The target was a bacterial carboxymuconolactone decarboxylase-like domain-containing protein.

Target sequence: MYEMKNLTKFKKLGELAPEAFQGFMAFDEAAFKPGAIPLKYKELMAVAVALTTQCPYCIEIHATKARKAGATEQELAETTLVAAALRAGGAMTHGTHALE

Starting minibinder: SSSSDEDNQYIMWIVDQIIPIAVARMDELEEEGSDDEDMEEAVEEFIEAMEEFLDDLDDEQVEEVIEMIDDYFPDFEDYRDAMIDFIIEEFNNG

Predicted starting complex, target first:
Amino acid sequence: MYEMKNLTKFKKLGELAPEAFQGFMAFDEAAFKPGAIPLKYKELMAVAVALTTQCPYCIEIHATKARKAGATEQELAETTLVAAALRAGGAMTHGTHALE
Amino acid sequence: SSSSDEDNQYIMWIVDQIIPIAVARMDELEEEGSDDEDMEEAVEEFIEAMEEFLDDLDDEQVEEVIEMIDDYFPDFEDYRDAMIDFIIEEFNNG
């Protein structure tokens, strides 16, 4: 299911839908360009999002890129707990709708 | 530059998604104390994925892929070098 080879099919997306795919790549590159938020923290944010969307490829990609940008194992662990807190917080706040 | 350069820009973006996955999987195997056979399997998985693109790349793009691999794998020297050697060999023979 999550074989590395599956991502080669992005090539076919680029061939079949070139304008949209090029737009997505340009957007993705701009979003991760270092700016007011340094790249390391943009990648940690991406890890947190990927953990909540549960995208295994995205987790691997962005955890690796975060480390390359200088993120530590402790920073990745704290990022994971923030993502977990928001998932749990969502259940807690929505739980009020289940009660009378 | 040629029209193939414009057609191939997304390939470099795709490679930039694949390489960090290969790094993550090799980091995991090393932490677990995995043997050389498991590490070689991870290299073979990466090579299989890269084979889809090598015929579409020109000389400059192959050099860029080699630089990306070298930049992402400051560790794992023997496996990194095997990946780079494969790409050079397939490009020259393809």

The structures here were all modeled, so every effect on binding should be heard as a prediction, not a measurement.

## Design 1

We begin with Q17F+E52N in the binder, which gave a large predicted loss against the starting baseline. Q17 had only grazed the target's L7, I61 and K65, while E52 had rested on target T8 and made a backbone hydrogen bond with K11. The new complex could not be modeled with confidence, so there were no reliable contacts to tell us which swap mattered.

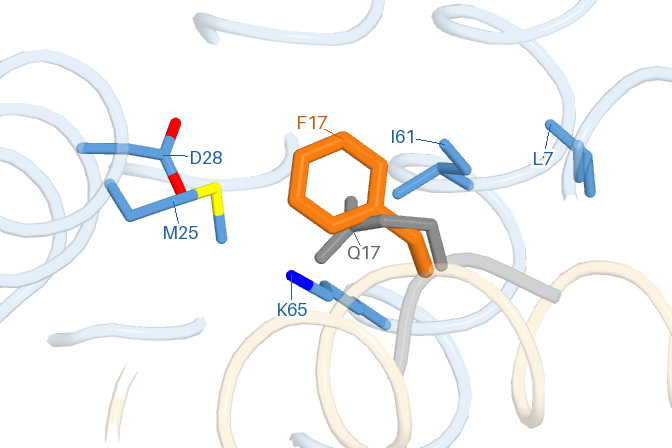
Q17F is shown near L7, M25, D28, I61 and K65, with the old side chain gray, the new one orange and target residues blue. Only one of the repeated predictions is pictured each time, with dashes for its possible hydrogen bonds; a bond that most other predictions lack is treated as absent in the text.

## Design 2

Q17M+I21W underperformed in silico. On the binder's first helix, M17 now reached target F10 and I61, and W21 added target Y2 to isoleucine's contacts with M4, L7, Y57, E60 and I61. But notice the neighbor: binder R25 lost its salt bridge to target E60 and its hydrogen bond to the Y2 backbone. The bulky tryptophan may have crowded it out.

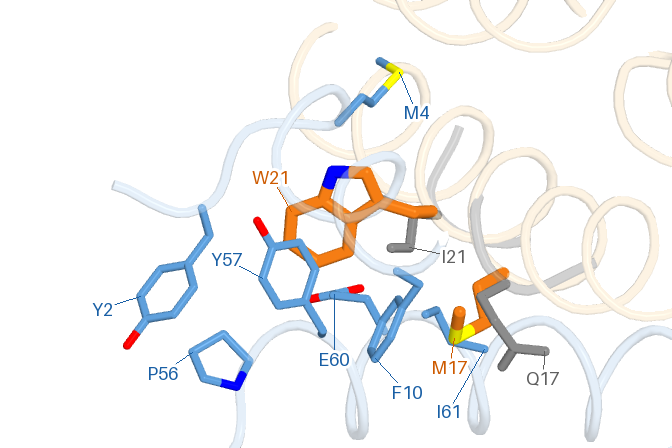
Q17M+I21W is shown with target residues including Y2, F10, E60 and I61.

## Design 3

With A22F+E45H, computed binding went down sharply. Both positions faced the target's M4. F22 still leaned on it, as alanine had, but H45, on the second helix, gave up glutamate's packing and hydrogen bond to its backbone. Binder Y10 gained target G14, while R25 again let go of Y2 and E60. Perhaps two new rings were too much for this corner.

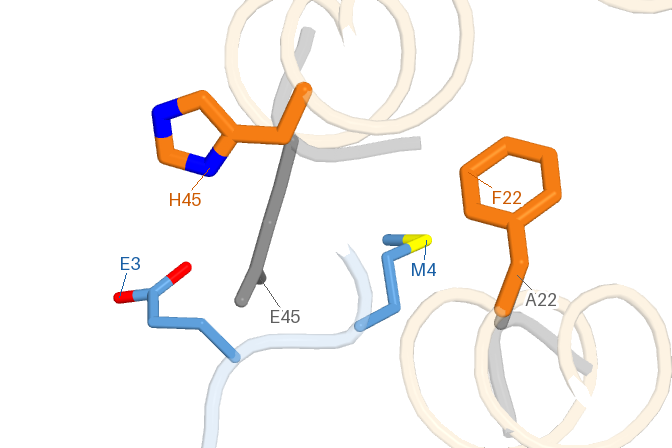
A22F+E45H is shown beside target E3 and M4.

## Design 4

W13F+Y72S was expected to hurt. Phenylalanine kept tryptophan's contacts with the greasy target patch of F10, F21, F24 and M25, but lost E29 and had no ring NH to donate to D28. On the third helix, serine left target T64 and scarcely reached K68. Binder E52 and F53 also lost touch with target K11. Either smaller side chain could have contributed.

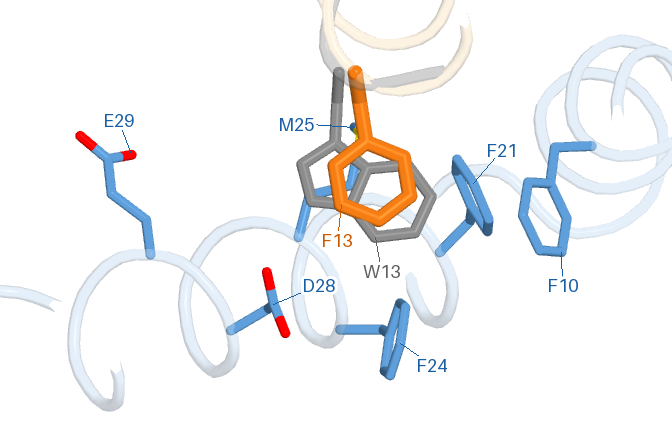
W13F is shown among target F10, F21, F24, M25, D28 and E29.

## Design 5

Q17D+R25K was predicted to be strongly deleterious. D17 did gain a salt bridge to target K65, and binder E28 a hydrogen bond to target Y2. However, K25 reproduced neither of arginine's links to Y2 and E60, binder I21 shifted from E60 toward Y2, and binder D71 lost its bridge to target K68. Putting a charge against the target's nonpolar I61 may have cost something too.

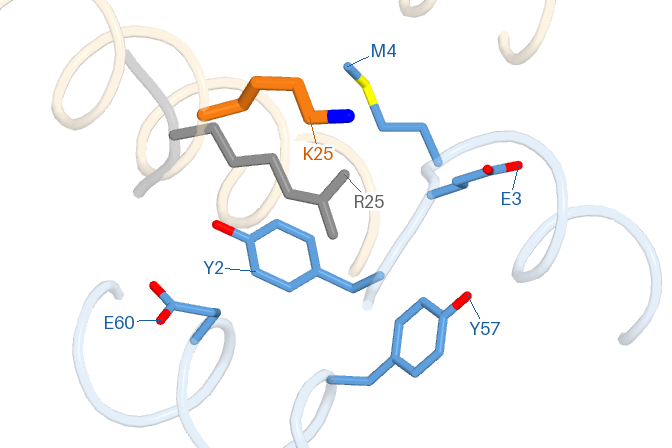
R25K is shown near target Y2, M4, Y57 and E60.

## Design 6

For I18V+F53S, the result was a predicted loss. Valine kept isoleucine's contacts with target M4 and L7. Serine, on the second helix, abandoned K11 and only brushed T8, target residues that phenylalanine had covered. I would suspect the missing hydrophobic bulk at 53, although the swaps were not separated.

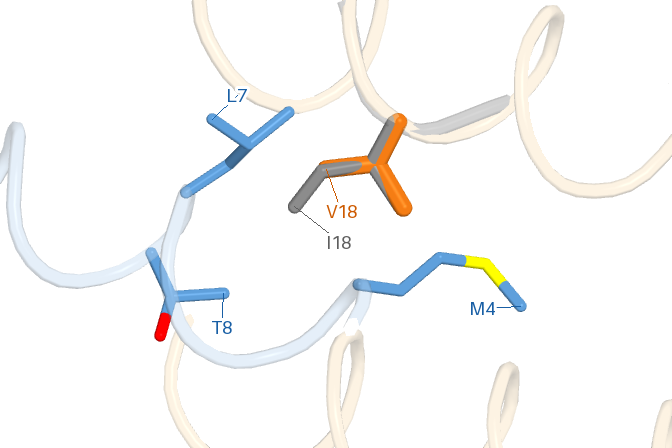
I18V is shown beside target M4, L7 and T8.

## Design 7

R25K+D56E lowered computed binding. In the binder's loop, E56 preserved the salt bridge to target K11. K25 held the target's Y2 backbone this time but still missed E60, and binder E48 lost its bridge to target K5. Charge alone was apparently insufficient at 25: arginine's broad tip can serve two partners more readily than lysine's amine.

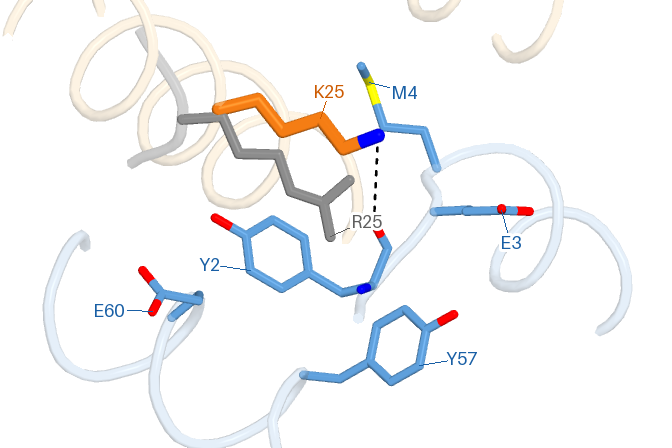
R25K is shown with target residues including Y2 and E60.

## Design 8

E45N+E48D was predicted to be neutral, and the baseline stayed. These shorter side chains on the second helix gave up the hydrogen bond and packing with target M4 and the salt bridge to target K5, while binder D71 gained packing on target K68. The lost contacts were probably dispensable, which suggests that losing E45's hydrogen bond did not by itself explain design 3.

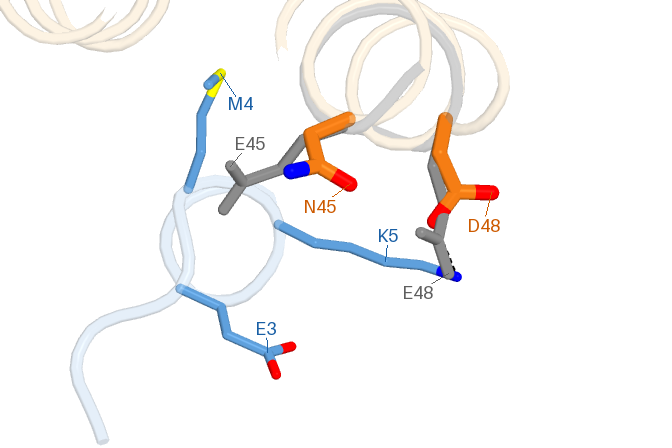
E45N+E48D is shown beside target E3, M4 and K5.

## Design 9

I21L+A24N left computed binding about level and was not carried forward. Leucine kept target M4, L7, Y57 and E60 but lost I61. N24 added a hydrogen bond to E60, and binder Y10 reached target G14, yet binder E28 came close to E60's like charge. Gains and costs may have canceled, and a similarly sized aliphatic residue seemed acceptable at 21.

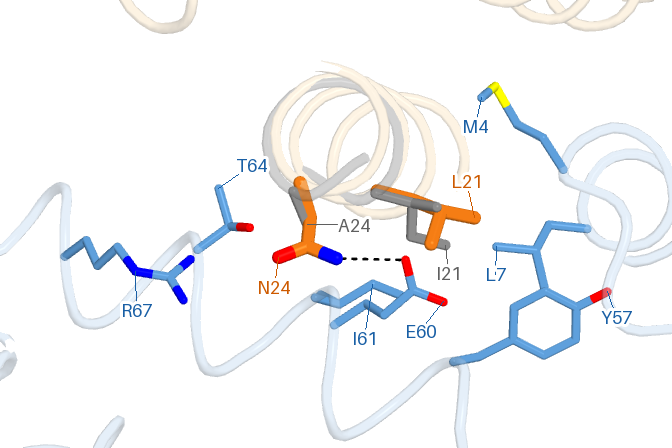
I21L+A24N is shown with target residues including M4, L7, Y57, E60 and I61.

## Design 10

Y10M+F53L outperformed the starting design in silico and became the baseline. M10 retained tyrosine's contacts with target K11, F21 and M25 and added G14. L53 kept target T8 but released K11, which binder I11 now touched. Binder E52 traded its backbone hydrogen bond with K11 for a hydrogen bond to T8. Flexible nonpolar chains may have settled against this target helix better than rigid rings, though neither swap can claim the credit alone.

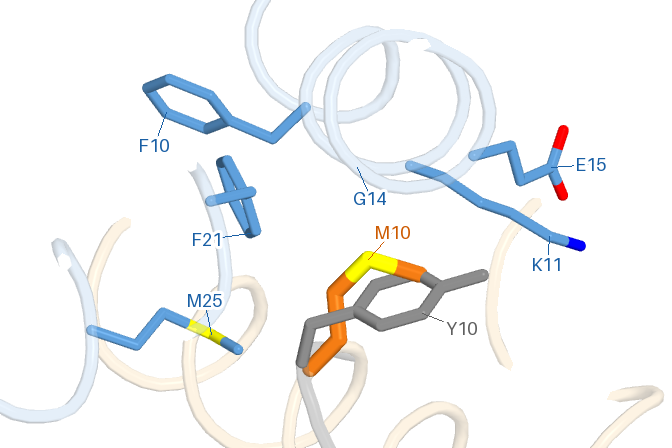
Y10M is shown with target residues including K11, G14, F21 and M25.

## Design 11

Adding E6Y+F76Y gave a predicted gain, and this became the new baseline. Near the start of the first helix, E6 had hardly touched target Q22. Tyrosine lay against G14, P18, Q22 and M25, with hydrogen bonding to the backbone of G14 and P18. Binder Q9 also reached target M25, while W13 lost target E29.

Loop position 76 made no steady target contact before or after. So the contacts pointed to Y6, a ring for the surface and a hydroxyl for the backbone, although an indirect effect of Y76 remained possible.

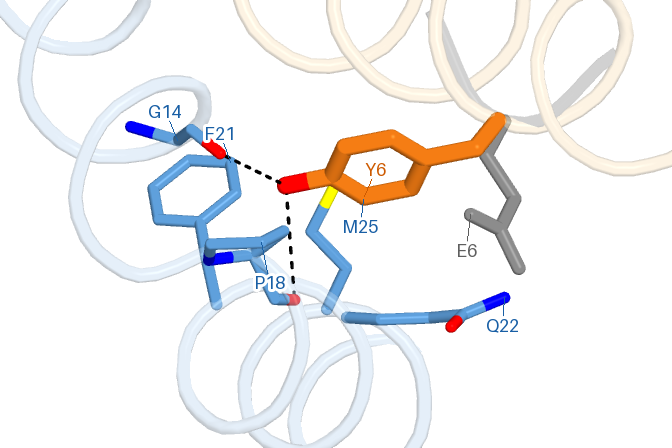
E6Y is shown among target G14, P18, F21, Q22 and M25.

## Design 12

W13K+L53D was expected to hurt badly. In the baseline, W13 covered the target's aromatic patch and hydrogen-bonded to D28, and L53 lay against target T8 and K11. No trustworthy binding arrangement emerged after the swaps. We can only infer that charges were poor substitutes for nonpolar packing, even with opposite charges nearby on the target.

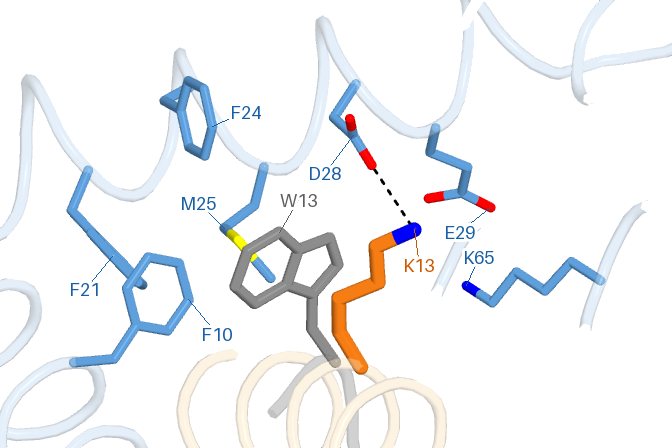
W13K is shown with target residues including F10, F21, F24, M25 and D28.

## Design 13

I21K+L53F produced a large predicted loss. F53 touched target T8 and K11 just as leucine did, though binder I11 lost K11. K21 left target I61 and bonded to E60 and the Y2 backbone, the very partners that binder R25 now lost. Binder E28 also approached E60's like charge. Since F53 had been tolerated earlier, the likelier cause was lysine competing with arginine from a largely hydrophobic site.

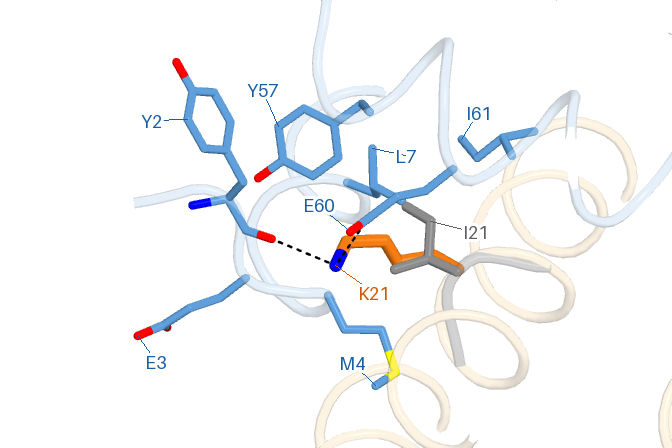
I21K is shown with target residues including Y2, M4, Y57, E60 and I61.

## Design 14

E52D+D71Q was predicted to be deleterious. D52 still rested on target T8, but uncharged Q71 lost both packing and the salt bridge with target K68. Binder A49 gained target M4, while W13 packed less on target D28 and Y72 left target K65. The missing charge pair on the third helix was a plausible cause, though not an isolated one.

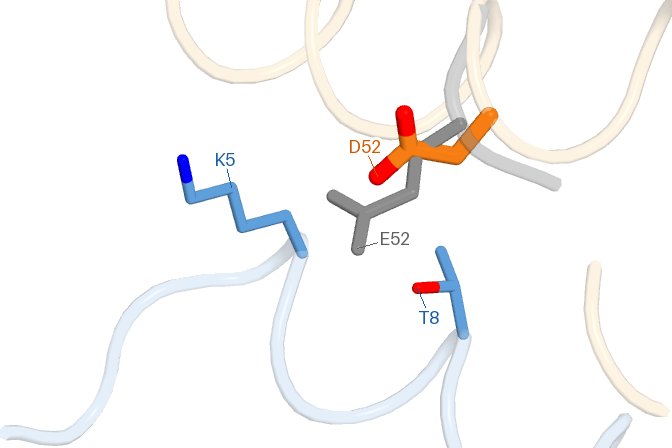
E52D is shown beside target K5 and T8.

## Design 15

I18E+Y72F underperformed by a wide margin in silico. E18 kept target L7 but lost M4, and F72 kept target T64 and K68 but lost K65. Elsewhere, binder I11, I21 and R25 lost their respective contacts with target K11, E60 and Y2, and binder E28 neared E60. A carboxylate in the greasy site that had held isoleucine or valine looked more disruptive than removing a hydroxyl, but that was an inference.

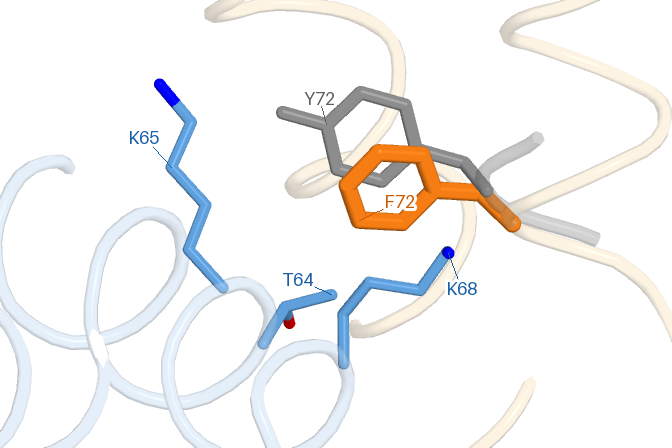
Y72F is shown beside target T64, K65 and K68.

## Design 16

F46L+A49Q sent computed binding steeply down. Leucine barely reached the target's M4, which phenylalanine had packed against. Q49 expanded alanine's contact with target K5 to include M4 and T8, even hydrogen-bonding to T8, yet binder E52 lost T8 and I11 lost target K11. Possibly the ring at 46 was needed, or glutamine wedged the helices apart.

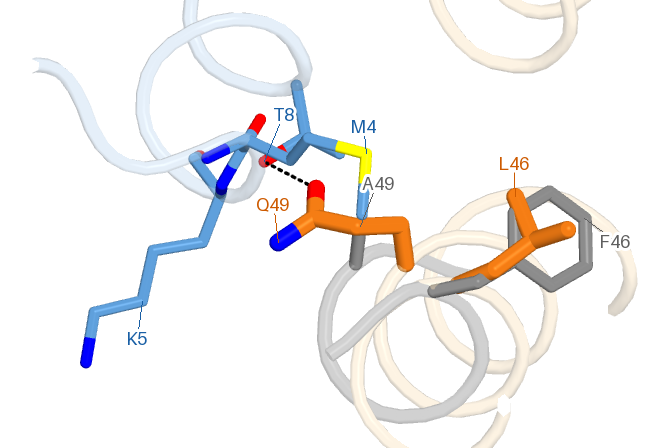
F46L+A49Q is shown beside target M4, K5 and T8.

## What the predictions favor

The best overall was design 11, carrying E6Y+Y10M+F53L+F76Y, with a confidently modeled interface and a large predicted gain over the start.

Final sequence: SSSSDYDNQMIMWIVDQIIPIAVARMDELEEEGSDDEDMEEAVEEFIEAMEELLDDLDDEQVEEVIEMIDDYFPDYEDYRDAMIDFIIEEFNNG

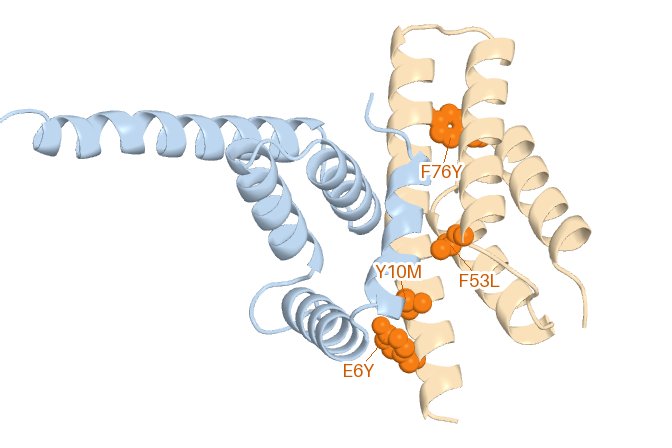
The whole final complex is shown with the target pale blue, the binder pale orange and the changed side chains as orange spheres.

So what did this target want? With swaps always paired, single positions remain inferences, but the predictions favor a largely nonpolar first helix. That means tyrosine at 6 against target G14 and P18, methionine at 10, and tryptophan at 13 covering the aromatic patch and bonding to D28. Binder I14 and P20, never varied, filled out that face. Around target M4 and L7, the models favor medium aliphatic residues at 18 and 21 and phenylalanine at 46, with alanine retained at 22 and 49. Leucine at 53 suited target T8 and K11.

At the edges, they favor arginine at 25 linking target Y2 and E60, and binder D71 and Y72 against target K68, while the polar contacts from 45 and 48 looked optional. They argue against charges at 13, 18, 21 or 53, and against bulk that displaces R25. No replacement of Q17 came with a predicted gain, and new contacts often failed to compensate for the neighboring ones that were lost.